Side-chain recognition between a nanobody and an Lrp/AsnC ligand binding domain

The starting design was a nanobody modelled against an Lrp/AsnC ligand binding domain-containing protein from Nocardioides. Every structure described here was predicted, and every verdict on binding was computed from those structures rather than measured. Residues are numbered sequentially along each chain, without an antibody numbering scheme.

Target sequence: MTAFLTLEIRQGAGHEAVAEHLATIPEVLEAHTITGAGDMWARVVARSNADLQRVIDQVLADPGIERSTTVIALAAQIDHRVLPLARTAAGLSQS

Starting nanobody: EVQLVESGGGLVQPGGSLRLSCAASGVTDDFLLVGWFRQAPGKGREFVATHTSIGGTERTNYADSVKGRFTISRDNAGNSVYLQMNSLRAEDTAVYYCLFRPRYSLDRPEYYEYWGQGTQVTVSS

Predicted structure:
């Protein structure tokens, strides 16, 4: 199962320090500093609801994170993919 | 309603020791993270120490400025957190705040933290 986290980072805490913390968690697949609501966005995966709770607890075990919001993906409409783009860039693609 | 009450602050000479306590009430969930921050006059609130518990694994973390001098601890019931402060310096003068962060729950997709009112620590000769 997949979840998306929006993180608010405490004033005085660094985005890089939080990113280093997130990088230690294998279930965090990607994280970005963002515009709009929040300071950082992360995509996380888990095996079950109980496993998701554990993963999010690991994410939130950094005092540099002030607040978070979790959104759970109910269904994948398009999975992460690179091949169609790679084919287009090489002039090979008809998807 | 979660309430945090700090105690143990006061006036102490340089090189002295104090033990701060933070008691949590109104808590129905286990703690993910408990910790201490401090705010000196004219400065922002800064990290001091944290204690985390994930899957029965406990971890402590300290700011470089207090490492080796301060020790965070937590009682087995999880409702109180302590900060043992040894070898106190004038630079440790601040209001100390405890921080409580409950575990994530799917029923609560937004995450909140709770702060105490603060206790004054003054290190002066």
């Amino acid at each position: 199962m997949t979840a998306f986290l929006t993180l608010e980072i405490r004033q005085g805490a660094g985005h890089e320090a939080v990113a280093e913390h997130l990088a230690t968690i294998p279930e965090v697949l990607e994280a970005h500093t963002i515009t709009g609501a929040g300071d950082m966005w992360a995509r996380v995966v888990a095996r079950s609801n109980a496993d998701l709770q554990r993963v999010i607890d690991q994410v939130l075990a950094d005092p540099g994170i002030e607040r978070s919001t979790t959104v759970i993906a109910l269904a994948a409409q398009i999975d992460h993919r690179v091949l169609p783009l790679a084919r287009t860039a090489a002039g090979l693609s008809q998807s | 309603e979660v309430q945090l009450v700090e105690s143990g602050g006061g006036l102490v000479q340089p090189g002295g020791s104090l033990r701060l306590s933070c008691a949590a009430s109104g808590v129905t969930d286990d703690f993910l993270l408990v910790g201490w921050f401090r705010q000196a006059p004219g400065k922002g609130r800064e990290f001091v120490a944290t204690h985390t518990s994930i899957g029965g694994t406990e971890r402590t973390n300290y700011a470089d400025s207090v490492k080796g001098r301060f020790t965070i601890s937590r009682d087995n019931a999880g409702n109180s957190v302590y900060l043992q402060m040894n070898s106190l310096r004038a630079e440790d003068t601040a209001v100390y705040y405890c921080l409580f962060r409950p575990r994530y729950s799917l029923d609560r997709p937004e995450y909140y933290e709770y702060w105490g009112q603060g206790t004054q620590v003054t290190v002066s000769s």

The nanobody covered a target helix running from Asn49 to Leu60, the loop after it, and the following strand from Glu66 to Ile72. Its CDR1 residues Leu32 and Leu33 and CDR2 residues Thr52 and Ile54 lay against the end of the helix and the loop, while Phe37, Phe47 and Thr50 gathered around the target's Pro63. CDR3 spanned helix and strand, and formed salt bridges from Arg103, Glu110 and Glu113 to the target's Asp57, Arg67 and Arg10, respectively. Each variant was compared with its parent, the best design up to that point.

1. With asparagine in place of Ser105 and phenylalanine in place of Tyr111, both in CDR3, the variant scored above the starting design. Residue 105 only grazed the target's Gln53 in either form. Phe111 kept the tyrosine's contacts with Leu60, Arg67 and Ser68 and added Glu66, although a main-chain hydrogen bond to Ser68 was lost. The binder's Leu106 also gained a backbone hydrogen bond to Gln53. A ring without a hydroxyl may suit the surface around Leu60, but neither change was tested alone. Both were carried forward in the new parent.

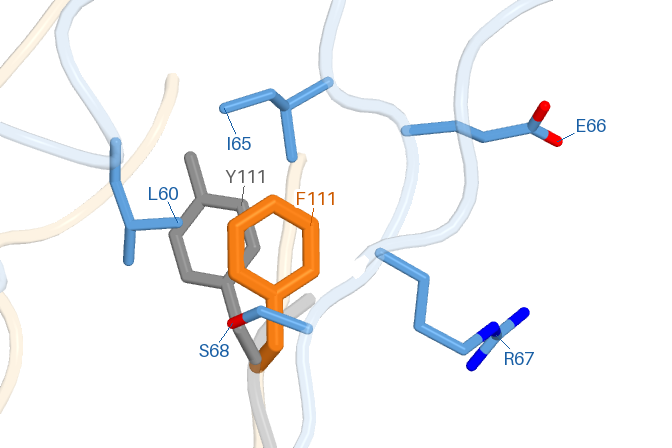
Phenylalanine in place of Tyr111 beside target Leu60, Glu66, Arg67 and Ser68, with the old side chain gray, the new one orange and the target's residues blue. In every panel, a dashed line is a polar contact in that particular model; a bond that most other predictions lack is treated as absent in the text.

2. Arginine in place of Pro102 and phenylalanine in place of Tyr104 left predicted binding essentially unchanged. Neither residue at CDR3 position 102 engaged the target consistently. Phe104 reproduced the tyrosine's contacts with Gln53, Ile56 and Thr70 and its backbone hydrogen bond to Asp57, suggesting that the hydroxyl was dispensable. The parent was retained.

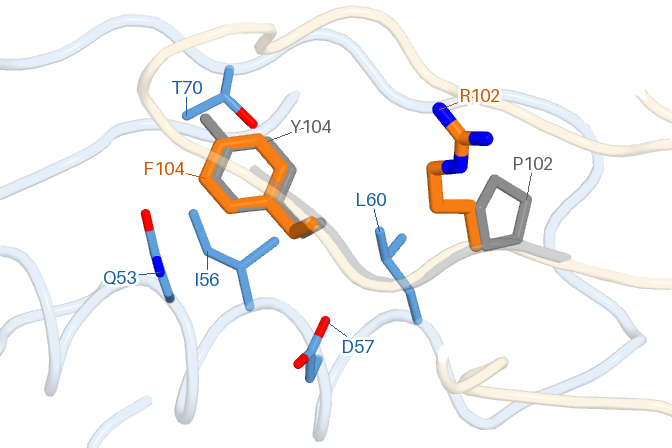
Phenylalanine in place of Tyr104 and arginine in place of Pro102, with target Gln53, Ile56, Asp57, Leu60 and Thr70.

3. A variant with leucine in place of both Thr52 and Ile54, in CDR2, scored below the parent and was set aside. Leu52 still met the target's Ala61, and Leu54 reached Asp57 as well as Gln58. Despite some new CDR3 contacts along the strand, the binder's Leu32 and Leu33 lost Ala61, and Phe47 lost Pro63. The bulkier residue at 52 may have pushed its neighbours off the target loop.

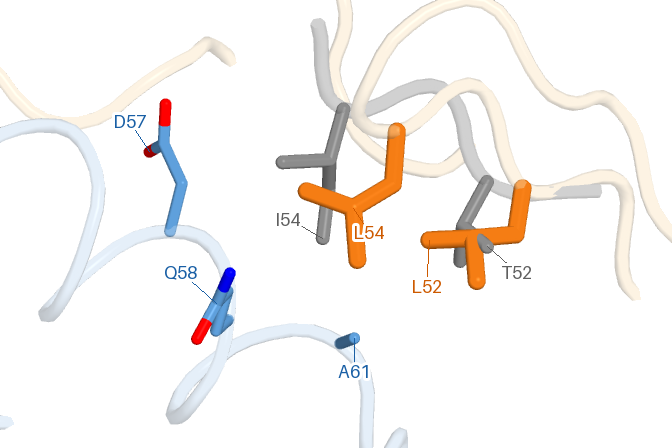
Leucine in place of Thr52 and of Ile54, with target Asp57, Gln58 and Ala61.

4. Predicted binding was far weaker with phenylalanine in place of Leu33 in CDR1 and tyrosine in place of Glu113 in CDR3. In the parent, Leu33 rested against the target's Ala61 and Pro63, and Glu113 paired with Arg10. The variant could not be placed reliably on the target, so its contacts were unknown. Crowding at the loop and loss of the charge pair were both plausible causes. Neither change was kept.

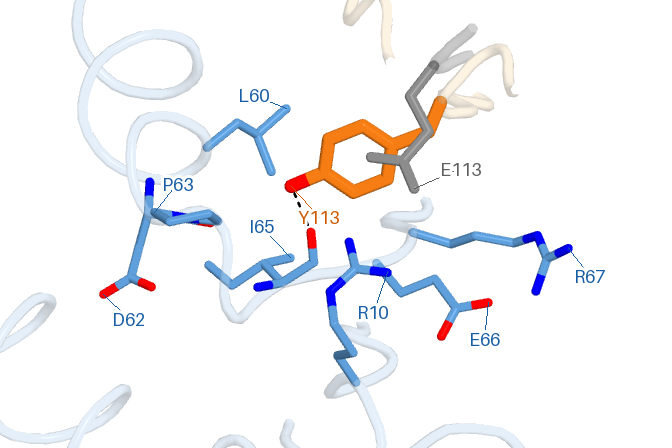
Tyrosine in place of Glu113, with target Arg10, Ile65, Glu66 and Arg67 among the residues drawn.

5. Leucine in place of Ile54, together with leucine in place of Phe111, scored level with the parent, which was kept. Leu54 added the target's Asp57 and Ala61 to its contact with Gln58. Leu111 gave up Leu60 and Glu66 but stayed against Arg67 and Ser68 and restored the main-chain bond to Ser68. The binder's Tyr104 exchanged Thr70 for Leu60. Gains and losses may have cancelled.

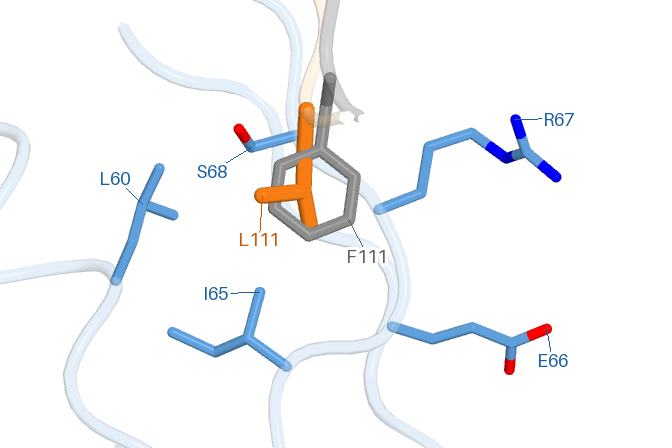
Leucine in place of Phe111, with target Leu60, Glu66, Arg67 and Ser68.

6. Aspartate in place of Glu113 made no appreciable difference to predicted binding. The shorter acid still formed the salt bridge with the target's Arg10, with small shifts in packing elsewhere, so the exact reach of the carboxylate appeared to matter little. Glutamate remained in the parent.

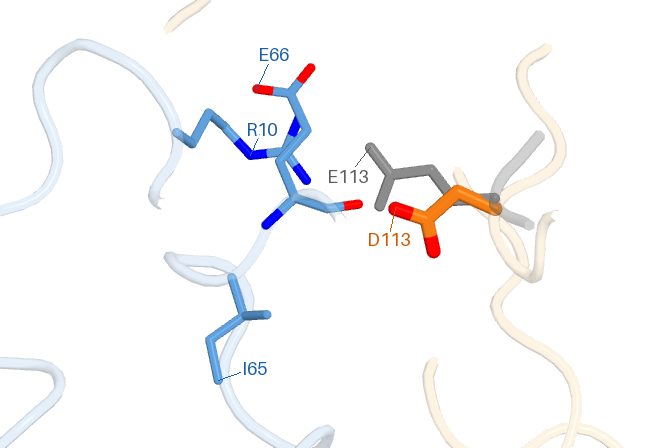
Aspartate in place of Glu113, with target Arg10, Ile65 and Glu66.

7. Glycine in place of Leu106, in CDR3, weakened predicted binding. The leucine had covered Asn49, Leu52 and Gln53 at the start of the target helix and made a backbone hydrogen bond to Gln53. Glycine held none of these contacts. Removing the side chain probably uncovered a partly nonpolar patch and may also have loosened the loop. Leucine was retained.

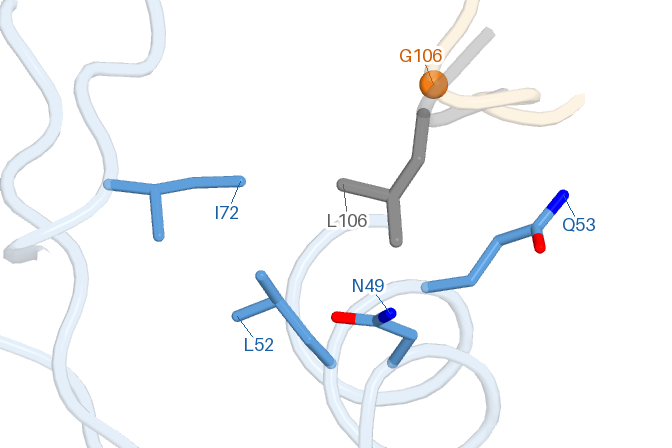
Glycine in place of Leu106, with target Asn49, Leu52, Gln53 and Ile72.

8. With histidine in place of Phe111, the variant scored on a par with the parent and was not adopted. His111 packed only against the target's Leu60, but it regained the main-chain bond to Ser68, and the binder's Tyr112 came up against Arg67. These contacts may have compensated for the smaller, more polar ring.

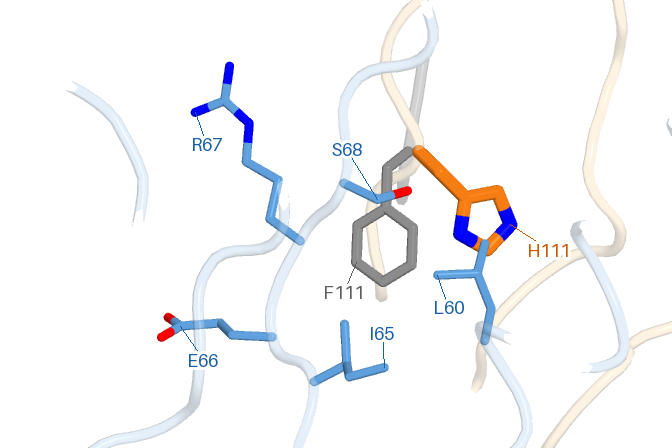
Histidine in place of Phe111, with target Leu60, Glu66, Arg67 and Ser68.

9. Threonine in place of Leu106 and arginine in place of Phe111 gave weaker predicted binding, and both were dropped. Thr106 touched only the target's Gln53. Arg111 kept Leu60 but left the strand, without the bond to Ser68 that histidine had made. Poorer coverage of the helix and a positive charge brought near the target's Arg67 could each have contributed.

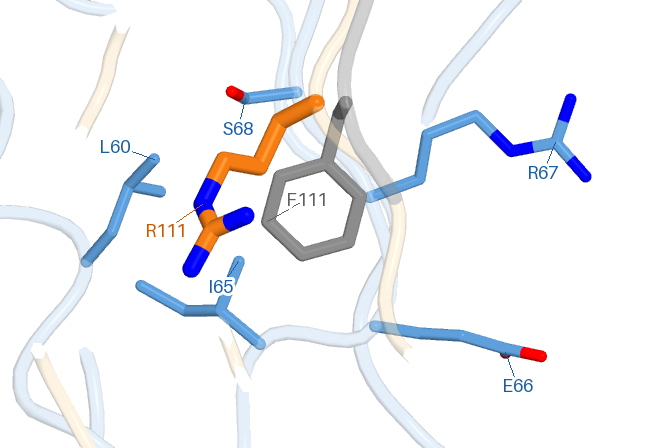
Arginine in place of Phe111, with target Leu60, Glu66, Arg67 and Ser68.

10. The variant carrying arginine in place of Ile54 and leucine in place of Tyr104 scored below the parent, which stood. Arg54 met the target's Gln58 as isoleucine had, and formed no salt bridge. Leu104 lay against Ile56 and Leu60, but lost Thr70, and its backbone hydrogen bond moved from Asp57 to Gln53. The binder's Leu106 lost Asn49 and its own bond to Gln53. A ring at 104 may be better shaped to bridge helix and strand, though the two effects could not be separated.

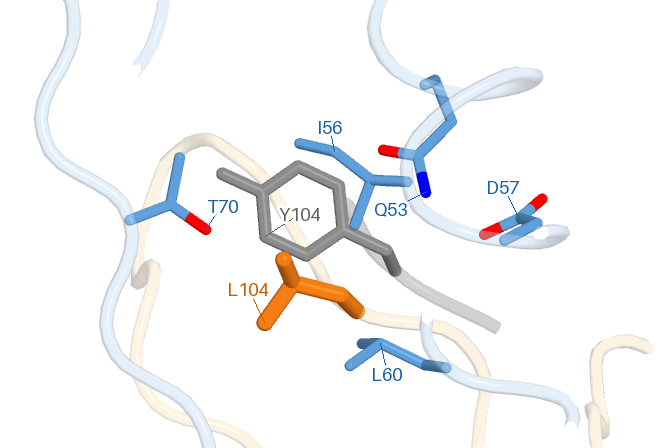
Leucine in place of Tyr104, with target Gln53, Ile56, Asp57, Leu60 and Thr70.

11. Tyrosine in place of Leu32 in CDR1 and aspartate in place of Arg101 in CDR3 scored far below the parent and were discarded. Leu32 had fitted against the target's Asp57, Leu60 and Ala61, while Arg101 had hydrogen-bonded to the backbone of Leu60, Asp62 and Ile65. No dependable binding geometry emerged for the variant. Aspartate cannot donate hydrogen bonds to backbone carbonyls as arginine does, and tyrosine may have been too large for its site.

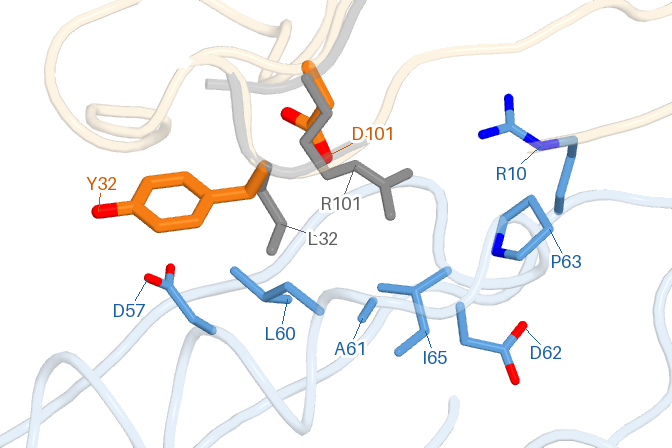
Aspartate in place of Arg101 and tyrosine in place of Leu32, laid onto the parent's pose, with target Arg10, Asp57, Leu60, Ala61, Asp62 and Ile65.

12. Serine in place of Glu113 made predicted binding far weaker. The salt bridge to the target's Arg10 disappeared, and serine found no lasting partner. The binder's Leu106 also lost its bond to Gln53, and new contacts from Ile54 and Pro109 did not make up the deficit. Since aspartate had been tolerated, negative charge seemed to be the essential property here. Glutamate stayed.

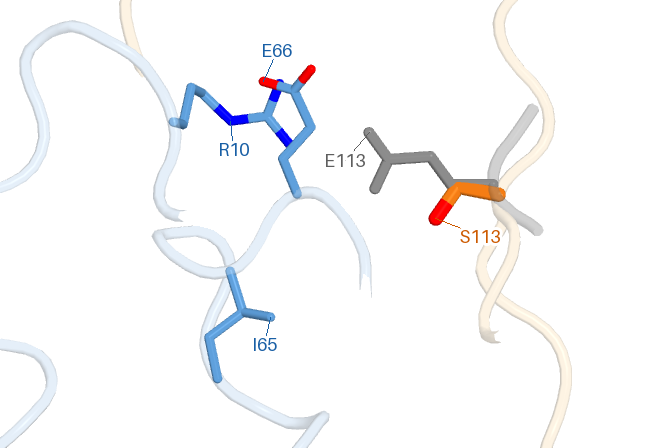
Serine in place of Glu113, with target Arg10, Ile65 and Glu66.

13. Asparagine in place of Arg101 also scored far below the parent and was rejected. It relieved the close approach of like charges with the target's Arg10, but forfeited the hydrogen bonds to the backbone of Leu60, Asp62 and Ile65, and merely brushed Ile65. Elsewhere, the binder's Leu106 left Gln53, and Glu113 came close to the similarly charged Glu66. The arginine's long reach and multiple donors apparently outweighed any repulsion from Arg10.

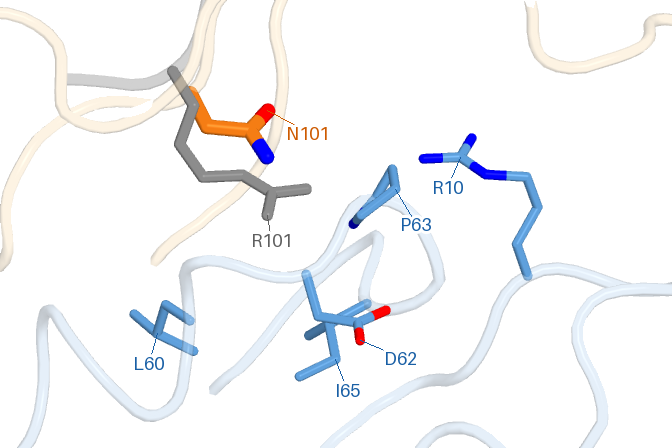
Asparagine in place of Arg101, with target Arg10, Leu60, Asp62, Pro63 and Ile65.

14. Predicted binding was stronger with valine in place of Ile54 and phenylalanine in place of Tyr104. Val54 touched the target's Asp57 as well as Gln58, Phe104 preserved the tyrosine's contacts, and the binder's Leu106 extended to Ile72. Phenylalanine had brought no gain in variant 2, which hinted at a role for valine, but neither change was isolated. Leucine at 54 had also reached Asp57 without improvement, so that contact alone did not explain the result. Both changes passed into the new parent.

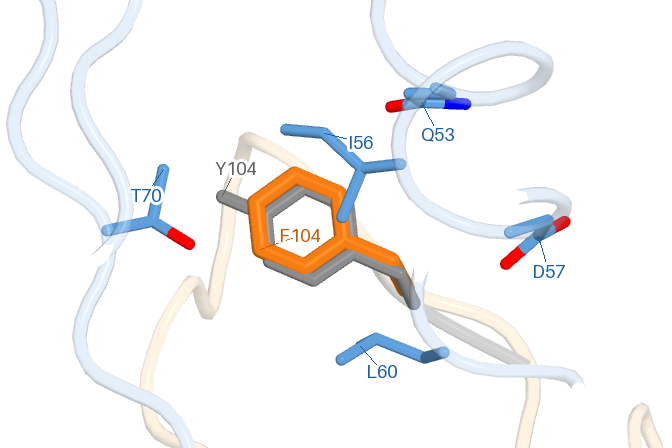
Phenylalanine in place of Tyr104, with target Gln53, Ile56, Asp57, Leu60 and Thr70.

15. With histidine in place of Arg103, in CDR3, the variant scored above the parent and replaced it. Both residues lay against the target's Asp57, but the salt bridge gave way to a hydrogen bond. The contacts did not show why this helped. A compact ring may cost less to immobilize and strip of water than a long, charged side chain.

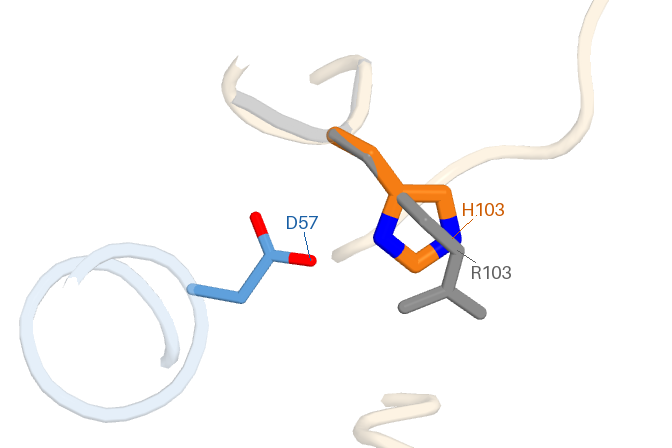
Histidine in place of Arg103, with target Asp57.

16. Isoleucine in place of Val54 and arginine in place of Phe111 weakened predicted binding, and the parent was kept. Ile54 traded the target's Asp57 for Ala61, and the binder's Leu33 lost Asp62. As in variant 9, Arg111 held Leu60 but abandoned Glu66, Arg67 and Ser68. The repetition suggested that arginine suited this site poorly, although it was never tested alone.

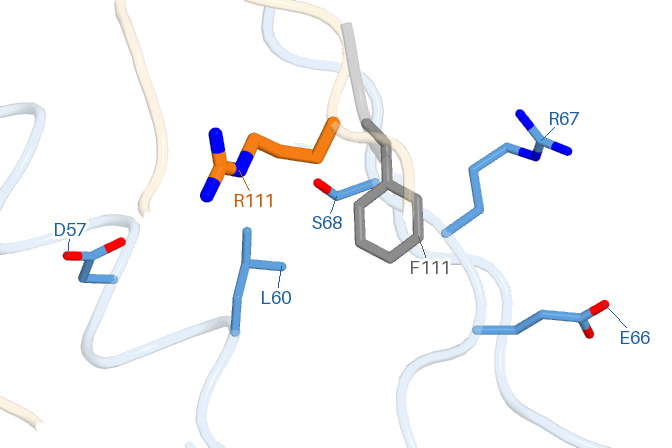
Arginine in place of Phe111, with target Asp57, Leu60, Glu66, Arg67 and Ser68.

The best design overall was variant 15, which differed from the start by Val54, His103, Phe104, Asn105 and Phe111. It scored far above the starting design, and its interface was predicted with confidence.

Final nanobody: EVQLVESGGGLVQPGGSLRLSCAASGVTDDFLLVGWFRQAPGKGREFVATHTSVGGTERTNYADSVKGRFTISRDNAGNSVYLQMNSLRAEDTAVYYCLFRPHFNLDRPEFYEYWGQGTQVTVSS

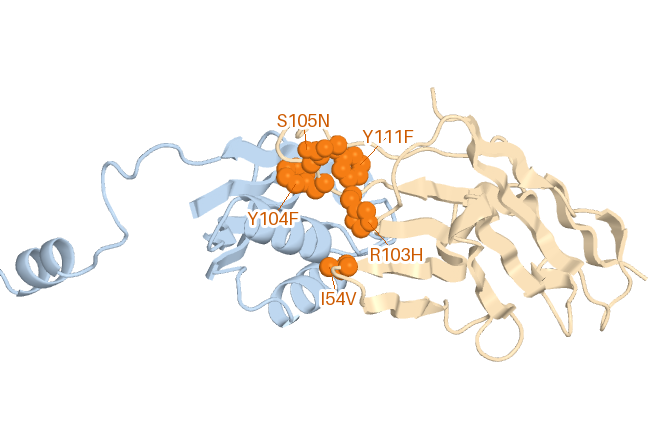
The whole final complex, with the target pale blue, the binder pale orange and the side chains that differ from the start as orange spheres.

For this target, the predictions favored two polar anchors above all: arginine at binder position 101, bonded to the backbone of the target's Leu60, Asp62 and Ile65, and an acid at 113, either glutamate or aspartate, paired with Arg10. Along the target helix they favored leucine at 106, an aromatic ring at 104, and histidine over arginine at 103, opposite Asp57. Position 111, between Leu60 and the strand, accepted several uncharged side chains, with phenylalanine in the best design. Around the end of the helix and the Ala61–Pro63 loop, the preferred set was Leu32, Leu33, Thr52 and Val54, backed by the framework aromatics.

The clearest changes to avoid, by these predictions, were giving up either anchor or stripping the side chain from position 106. Extra bulk at 32, 33 or 52, arginine at 54 or 111, leucine at 104 and threonine at 106 also appeared only in lower-scoring variants, but always alongside another change, so the evidence against each was less certain.